Interviewer: The target is an acyl-CoA N-acyltransferase from Massarineae: MPPPIPIGQLNLKASPTNAHHHRNTEMGIDILPLYQGKGYGGEAIRWGLNYAFKRAGLHKVRIRAFEWNEGAVRLYERIGFKHEGRERESLWHEGRFWDSIELGMIDREWWDMQKVNAEKEEREVVVDGNRI

The starting binder is a nanobody, numbered sequentially along its chain: QVQLQESGGGLVQAGGSLRLSCAASGSLSSSYALGWYRQAPGKQRELVAVIFGSFIIYADSVKGRFTISRDNAKNTVYLQMDSLRPEDTAVYYCNADHIYRVDLDYWGQGTQVTVSS

Modelled complex:
């Protein structure tokens, strides 16, 4: 098989020095146009959350979506991000102004999801791991 | 249980290349993120590169110089390090981290990479 080709970027923004004690980050994700809409965003975000909460010990991860990008908003909701507000008309796109949708997840919420996953694994008696 | 064994470290002059290998002794499902971290003396361990499914992540400091890859048949992950700099000197650790099972997080013993000027 050919070597993997990077399909996008994920970043966790460093906090300003005077804000490190808040243990926050903002997650950004960009998928190359050829790979958009194929589910790779979810894998990247789940990895990023695991890194932020388990490895880096952060309290909160923030993510933003363009108002016109309904797929991203639905994906973030499905993963477990909660809406935290809108920055009104901060984005210019296709001849008009749009909002920036702001979402977040806190450490307790992420850890609770891990408990549910562990419980599902303990009850599994089938070969594919998805039956409960 | 998964055991990870790194190899390929050593001493190299600046501008040189090394290839690190990490062989796994257990089964690694597709739910594991495989990666390389490094730790220089007196510093915290930092991410170098991760591969998870088709998604690859590099630290900004190594983009364009390092390449992560895997061979599923050999249960092995690689780090090709080109254009090495003295600041790349560190112990490099292999990691296999299960995205859904927080207790399934395995580390190798580390391999020393030393880049002389």

Where do they meet?

Designer: Mostly along target helices. The binder's CDR2 loop lies against target Y40, E43, A44, W47 and the stretch from I7 to L10. In CDR3, binder D97 and D105 form salt bridges with target K54 and R55, while residues between them reach target R46, W47, N50, W110, W111, Q114 and E121. These structures and every shift in binding are computed, with no measurement to confirm them.

Interviewer: What does the first round, I57A/I99M, do?

Designer: Both isoleucines touch target W47, and I99 also meets target R46 and N50. The variant is predicted to bind more tightly and becomes the template, the design that later changes build on. A57 has no steady contact, while M99 keeps W47 and N50. Binder F55 gains target E43 and W47 as binder F52 leaves W47. The smaller alanine may let CDR2 settle differently, but neither change can be credited alone.

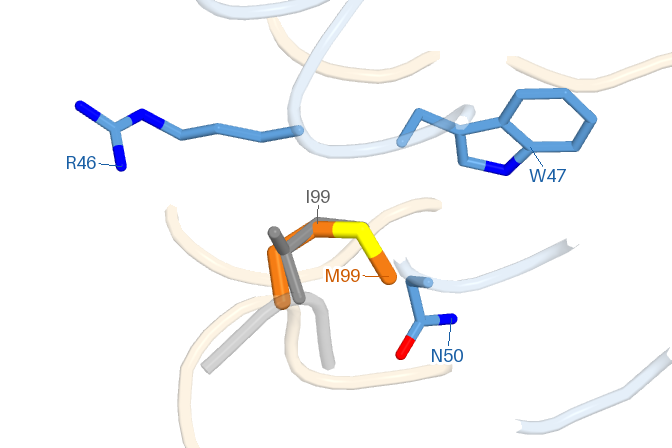
I99M beside target R46, W47 and N50, with the old side chain gray, the new one orange and target residues blue. Throughout, dashed lines are the polar contacts of just the one model drawn; the text counts only contacts that most of the models share.

Interviewer: How about V50L/F55M?

Designer: Binder V50 rests on target W47, and F55 against target L10, E43, A44 and W47. Predicted binding is weaker. L50 keeps its contact, while M55 adds a backbone hydrogen bond to E43 but loses L10. A flexible methionine may fill this patch less well than a ring, though the leucine could also contribute.

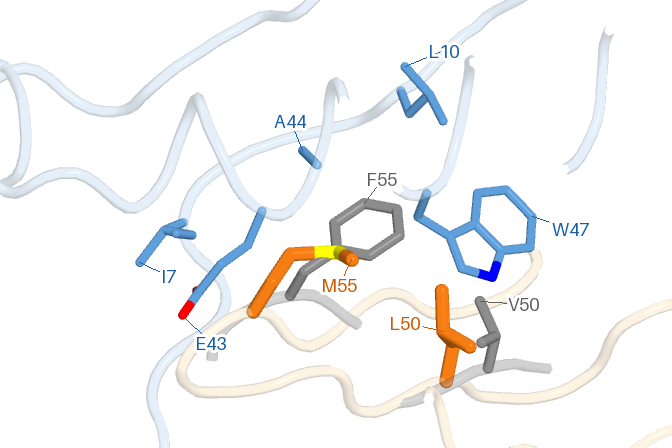
F55M and V50L with target I7, L10, E43, A44 and W47.

Interviewer: And V50I/Y100A?

Designer: V50 touches target W47, and Y100 lies against target R46. By the model, binding is about as likely as before, so the template stays. I50 retains W47, while A100 only grazes the target helix from Q114 to E121. The tyrosine's contact appears dispensable.

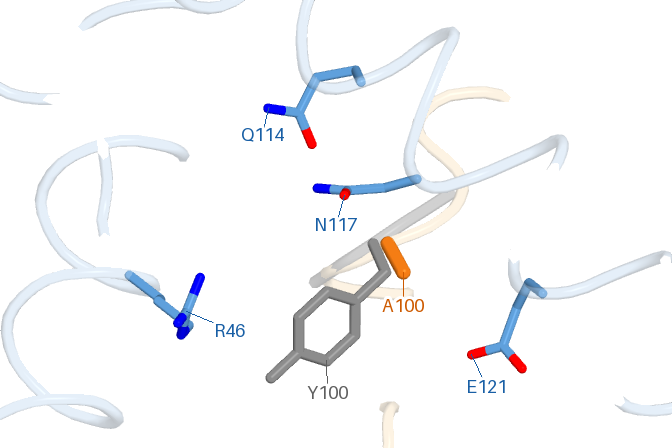
Y100A with target R46, Q114, N117 and E121.

Interviewer: What happens with V50L/H98F?

Designer: V50 sits on target W47, while H98 just brushes target E121. This variant is far less likely to bind, by the model. F98 meets E121 and makes a backbone hydrogen bond to target K54, but the binder shifts and its F55 loses target L10. The larger ring may force that movement. L50 still touches W47, yet it appears in two weakened variants, so it is also suspect.

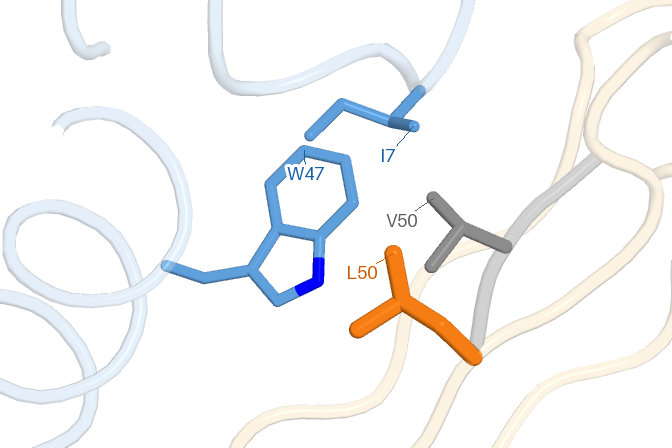
V50L with target I7 and W47.

Interviewer: What about F52N/R101W?

Designer: F52 contacts target E43. R101 lies along target A118 and E121, forming a salt bridge with the latter. Much weaker binding is predicted. No reliable arrangement of the complex emerges, so contacts cannot explain why.

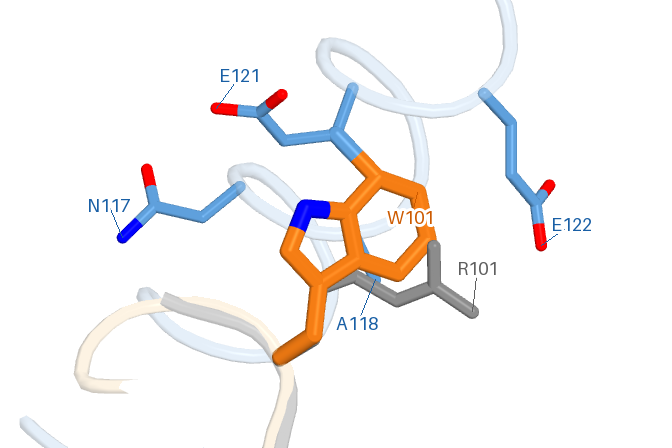
R101W with target N117, A118, E121 and E122.

Interviewer: How does Y100G/R101I fare?

Designer: It replaces the ring on target R46 and the arginine paired with target E121. Predicted binding is essentially unchanged. G100 skims target Q114, N117 and A118, while I101 rests against A118 and E121. Nonpolar contact seems able to stand in for that salt bridge.

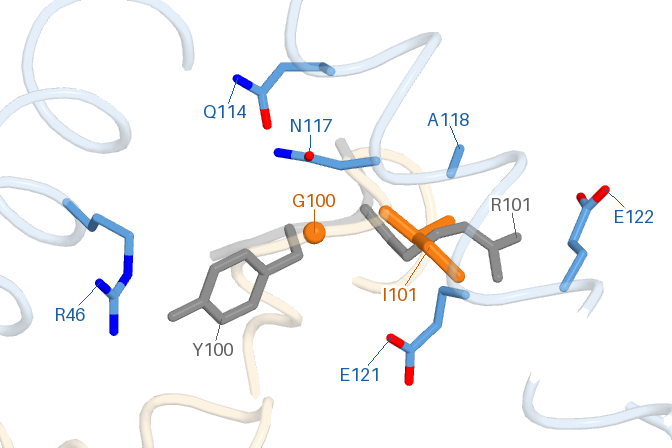
R101I and Y100G with target R46, Q114, N117, A118, E121 and E122.

Interviewer: And the round with F52P/F55Y?

Designer: Both phenylalanines touch target E43, and F55 also covers target L10, A44 and W47. The model makes binding far less likely and cannot place the binder with confidence. Proline might distort CDR2, or the tyrosine hydroxyl might be costly to bury in a largely nonpolar patch.

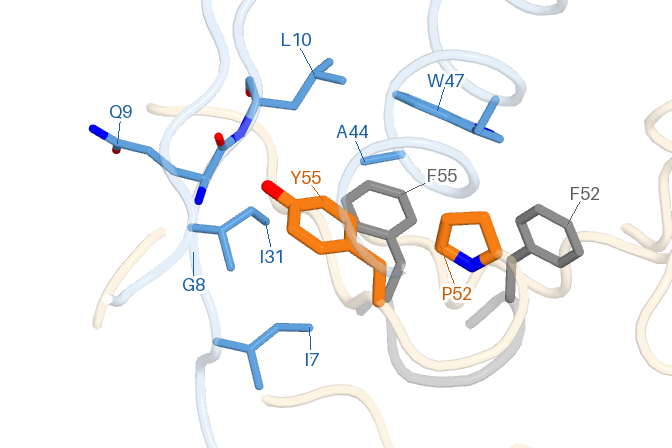
F55Y and F52P with target I7, G8, Q9, L10, I31, A44 and W47.

Interviewer: What follows from F55I/V102Q?

Designer: F55 occupies that same patch, and V102 nestles among target K54, W110, W111 and Q114. The pair is predicted to bind more weakly. I55 touches target Y40, E43 and A44 but loses L10 and W47, and Q102 keeps only W111. Binder Y37 also lets go of target R55. Poorer hydrophobic coverage at either changed position could be responsible.

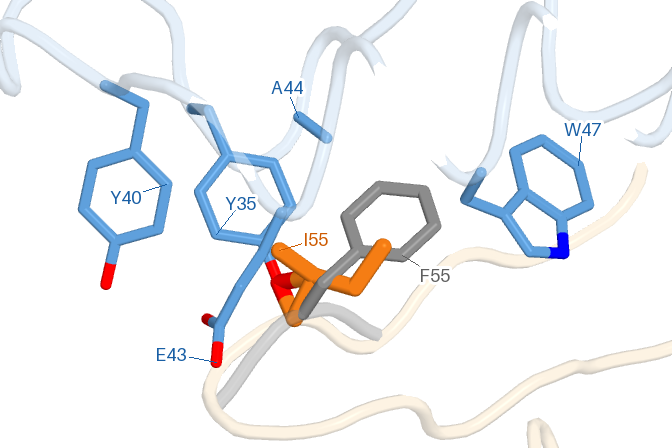
F55I with target Y35, Y40, E43, A44 and W47, the old binder laid onto the new pose.

Interviewer: What does G53F/D105N do?

Designer: G53 hardly reaches target E43, whereas D105 pairs with target K54 and R55. Binding becomes less likely, by the model. F53 now lies against E43, but neutral N105 loses both salt bridges, and binder R101 leaves target E121. The missing charge is a plausible cause, although replacing a flexible glycine may cost something too.

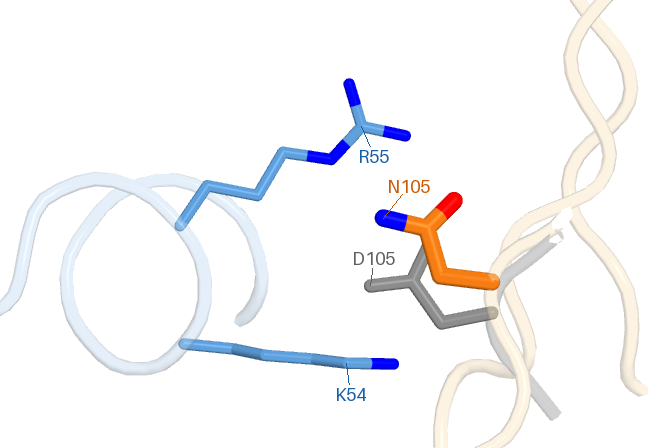
D105N with target K54 and R55.

Interviewer: How about F55Y/Y100F?

Designer: F55 contacts target L10, E43, A44 and W47, and Y100 contacts target R46. The prediction is far weaker binding, without a dependable structure. Both variants carrying F55Y behave this way, while position 100 accepts more drastic changes, which points to the added hydroxyl at binder position 55.

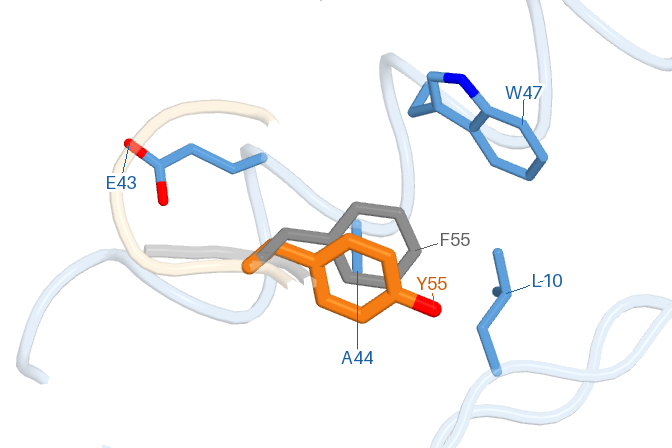
F55Y with target L10, E43, A44 and W47, the variant laid onto the template's pose.

Interviewer: And D97Q/D105Q?

Designer: Both aspartates form salt bridges with target K54 and R55, and D97 also hydrogen-bonds to target N50. This design is predicted to bind more weakly. Q97 hydrogen-bonds to K54 and Q105 to R55, but neutral amides apparently cannot replace negative charges beside this positive pair.

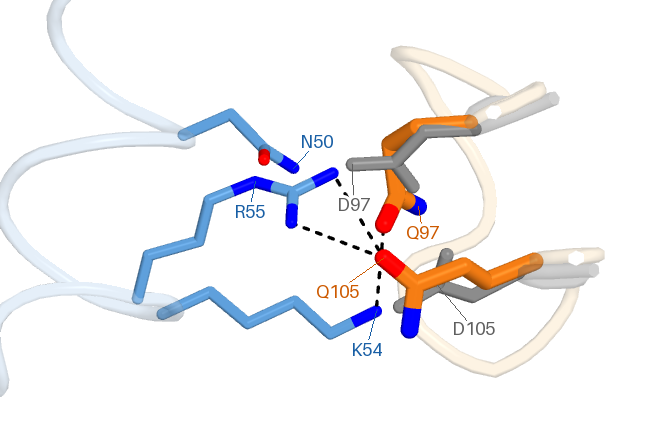
D97Q and D105Q with target N50, K54 and R55.

Interviewer: What happens with M99Q/D105Q?

Designer: M99 lies on target W47 and N50, and D105 bridges target K54 and R55. By the model, binding is much less likely. The binder shifts, with Q99 keeping the same neighbours and Q105 hydrogen-bonding to R55. The drop exceeds the previous round's, which shares D105Q, suggesting that a polar amide suits the W47 ring less well than methionine.

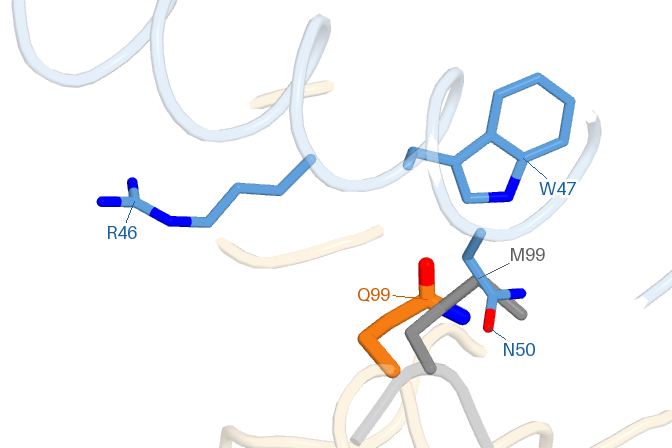
M99Q with target R46, W47 and N50.

Interviewer: What about D97K/D105E?

Designer: These are again the aspartates facing target K54 and R55. Predicted binding weakens sharply. K97 puts a positive charge near R55, E105 bridges only to K54, and binder Y37 and N95 lose their hydrogen bonds to R55. Repulsion probably disrupts this network, though the longer glutamate is not tested alone.

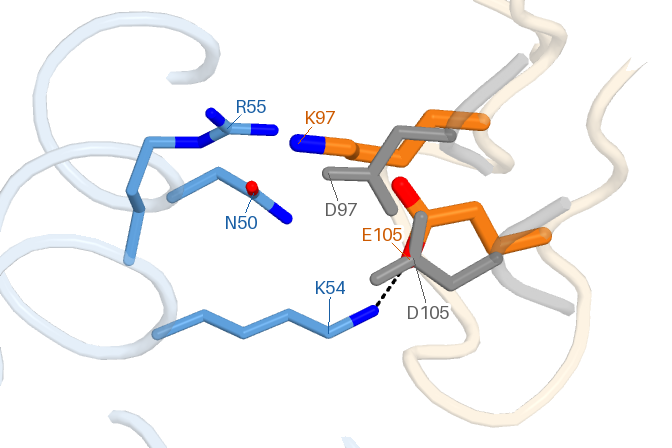
D97K and D105E with target N50, K54 and R55.

Interviewer: How does Y100F/R101Q compare?

Designer: Y100 touches target R46, and R101 target A118 and E121. The variant is predicted to bind about as tightly as the template. F100 keeps R46, and Q101 hydrogen-bonds to E121, so neither the hydroxyl nor the charge seems necessary.

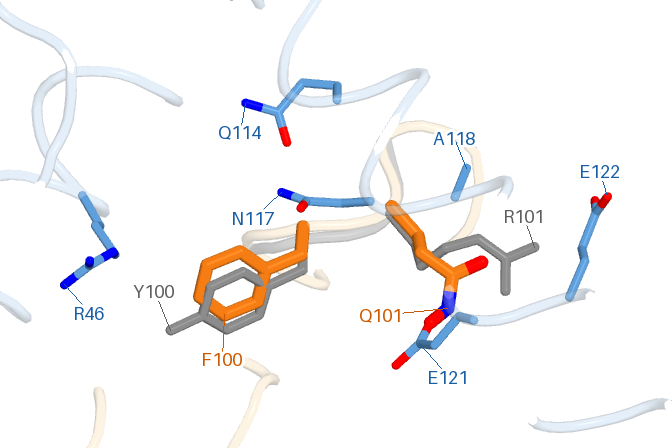
Y100F and R101Q with target R46, Q114, N117, A118, E121 and E122.

Interviewer: And Y100R/R101W?

Designer: Starting from those same contacts with target R46, A118 and E121, the modelled likelihood of binding holds roughly level. R100 approaches the like-charged target K115, while W101 spreads over target K115, V116, N117 and K120. Binder V102 gains backbone hydrogen bonds, so new contacts may offset the repulsion. Tolerance of tryptophan here casts suspicion on F52N in the earlier pairing.

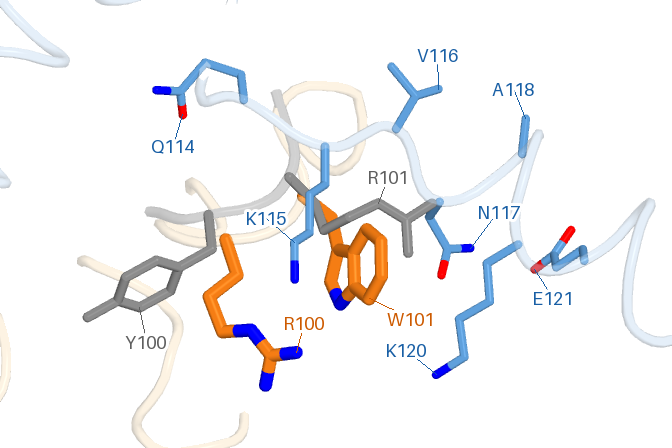
R101W and Y100R with target Q114 through A118, K120 and E121.

Interviewer: What does F52L/V102P do?

Designer: F52 meets target E43, and V102 target K54, W110, W111 and Q114. There is no clear change in predicted binding, so the template still carries only I57A/I99M. L52 keeps E43, and P102 keeps W111 and Q114. Both nonpolar replacements appear adequate, suggesting that binder position 52 does not need an aromatic ring.

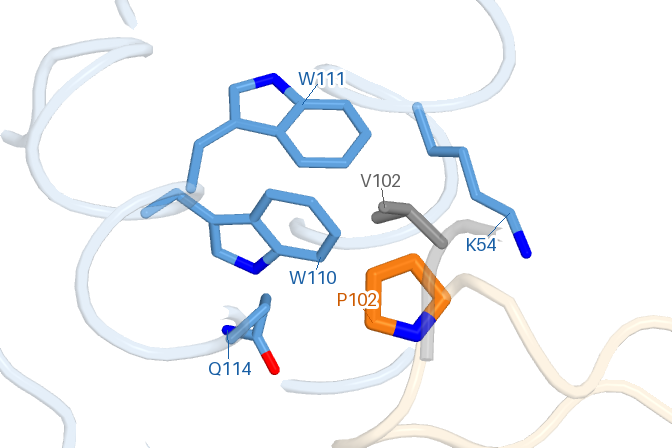
V102P with target K54, W110, W111 and Q114.

Interviewer: How about F55L/V102M?

Designer: F55 spans target L10, E43, A44 and W47, while V102 sits by target W110 and W111. This pair is less likely to bind, by the model. M102 preserves all the valine's neighbours, but L55 reaches only A44 and W47, and binder Y100 and R101 lose target R46 and E121. Leucine may underfill its patch, or the longer methionine may displace CDR3.

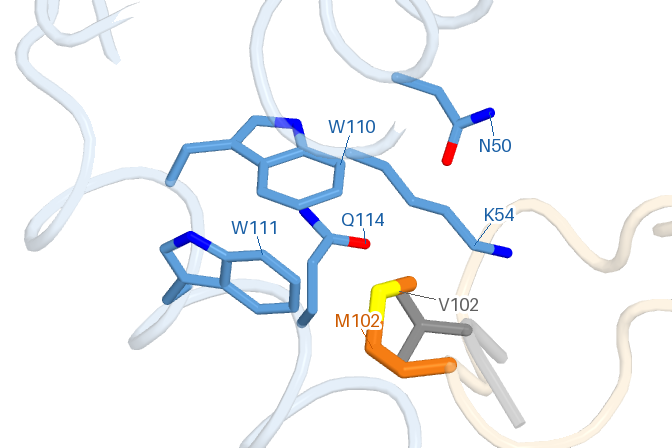
V102M with target N50, K54, W110, W111 and Q114.

Interviewer: And R101V/V102P?

Designer: R101 touches target A118 and pairs with target E121, and V102 contacts target K54, W110, W111 and Q114. Tighter binding is predicted, and this becomes the template. V101 keeps A118 and E121 without the salt bridge. P102 rests against W110, W111 and Q114, with a backbone hydrogen bond to K54. Farther away, binder L47 and A57 gain target I7, and binder D60 bonds backbone to backbone with target P6. Proline may stiffen the loop in a useful shape, but it gives no net gain alongside F52L, so the credit stays with the pair.

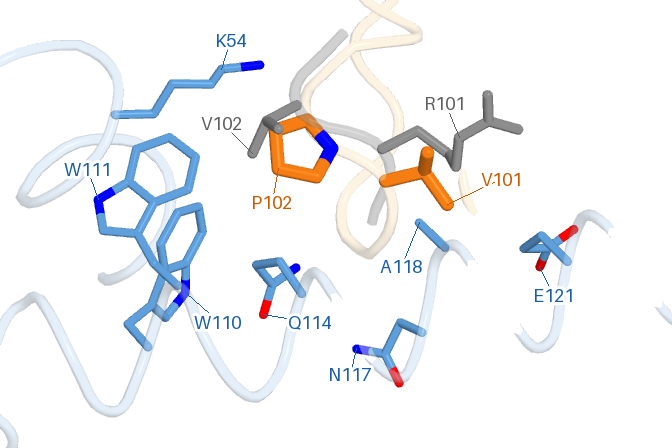
V102P and R101V with target K54, W110, W111, Q114, N117, A118 and E121.

Interviewer: Which design is best overall?

Designer: I57A/I99M/R101V/V102P. By the model, it is far more likely to bind than the start, although confidence in its interface is moderate. Its sequence is: QVQLQESGGGLVQAGGSLRLSCAASGSLSSSYALGWYRQAPGKQRELVAVIFGSFIAYADSVKGRFTISRDNAKNTVYLQMDSLRPEDTAVYYCNADHMYVPDLDYWGQGTQVTVSS

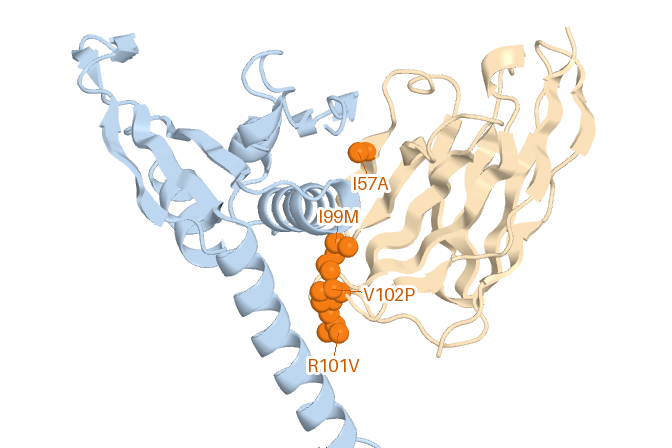
The final complex, with the target pale blue, the binder pale orange and side chains that differ from the start as orange spheres.

Interviewer: What does this target want from a binder?

Designer: The changes all come in pairs, so single-position lessons are inferences. The predictions favor aspartates at binder 97 and 105 facing target K54 and R55, supported by hydrogen bonds from binder Y37 and N95. Around target W47 they favor nonpolar side chains: phenylalanine at binder 55, methionine at 99 together with alanine at 57, and valine or isoleucine at 50. Binder 52 takes phenylalanine or leucine. Target W110 and W111 suit a compact nonpolar residue at binder 102, especially proline following valine at 101. Otherwise, binder 100 and 101 are permissive.

The predictions argue against neutralizing the aspartates, placing a positive charge at binder 97, or putting polar amides at 52, 99 or 102. Leucine at 50 and phenylalanine at 53 or 98 also warrant caution. Every variant that replaces binder F55 is predicted to bind more weakly, most of all those with tyrosine.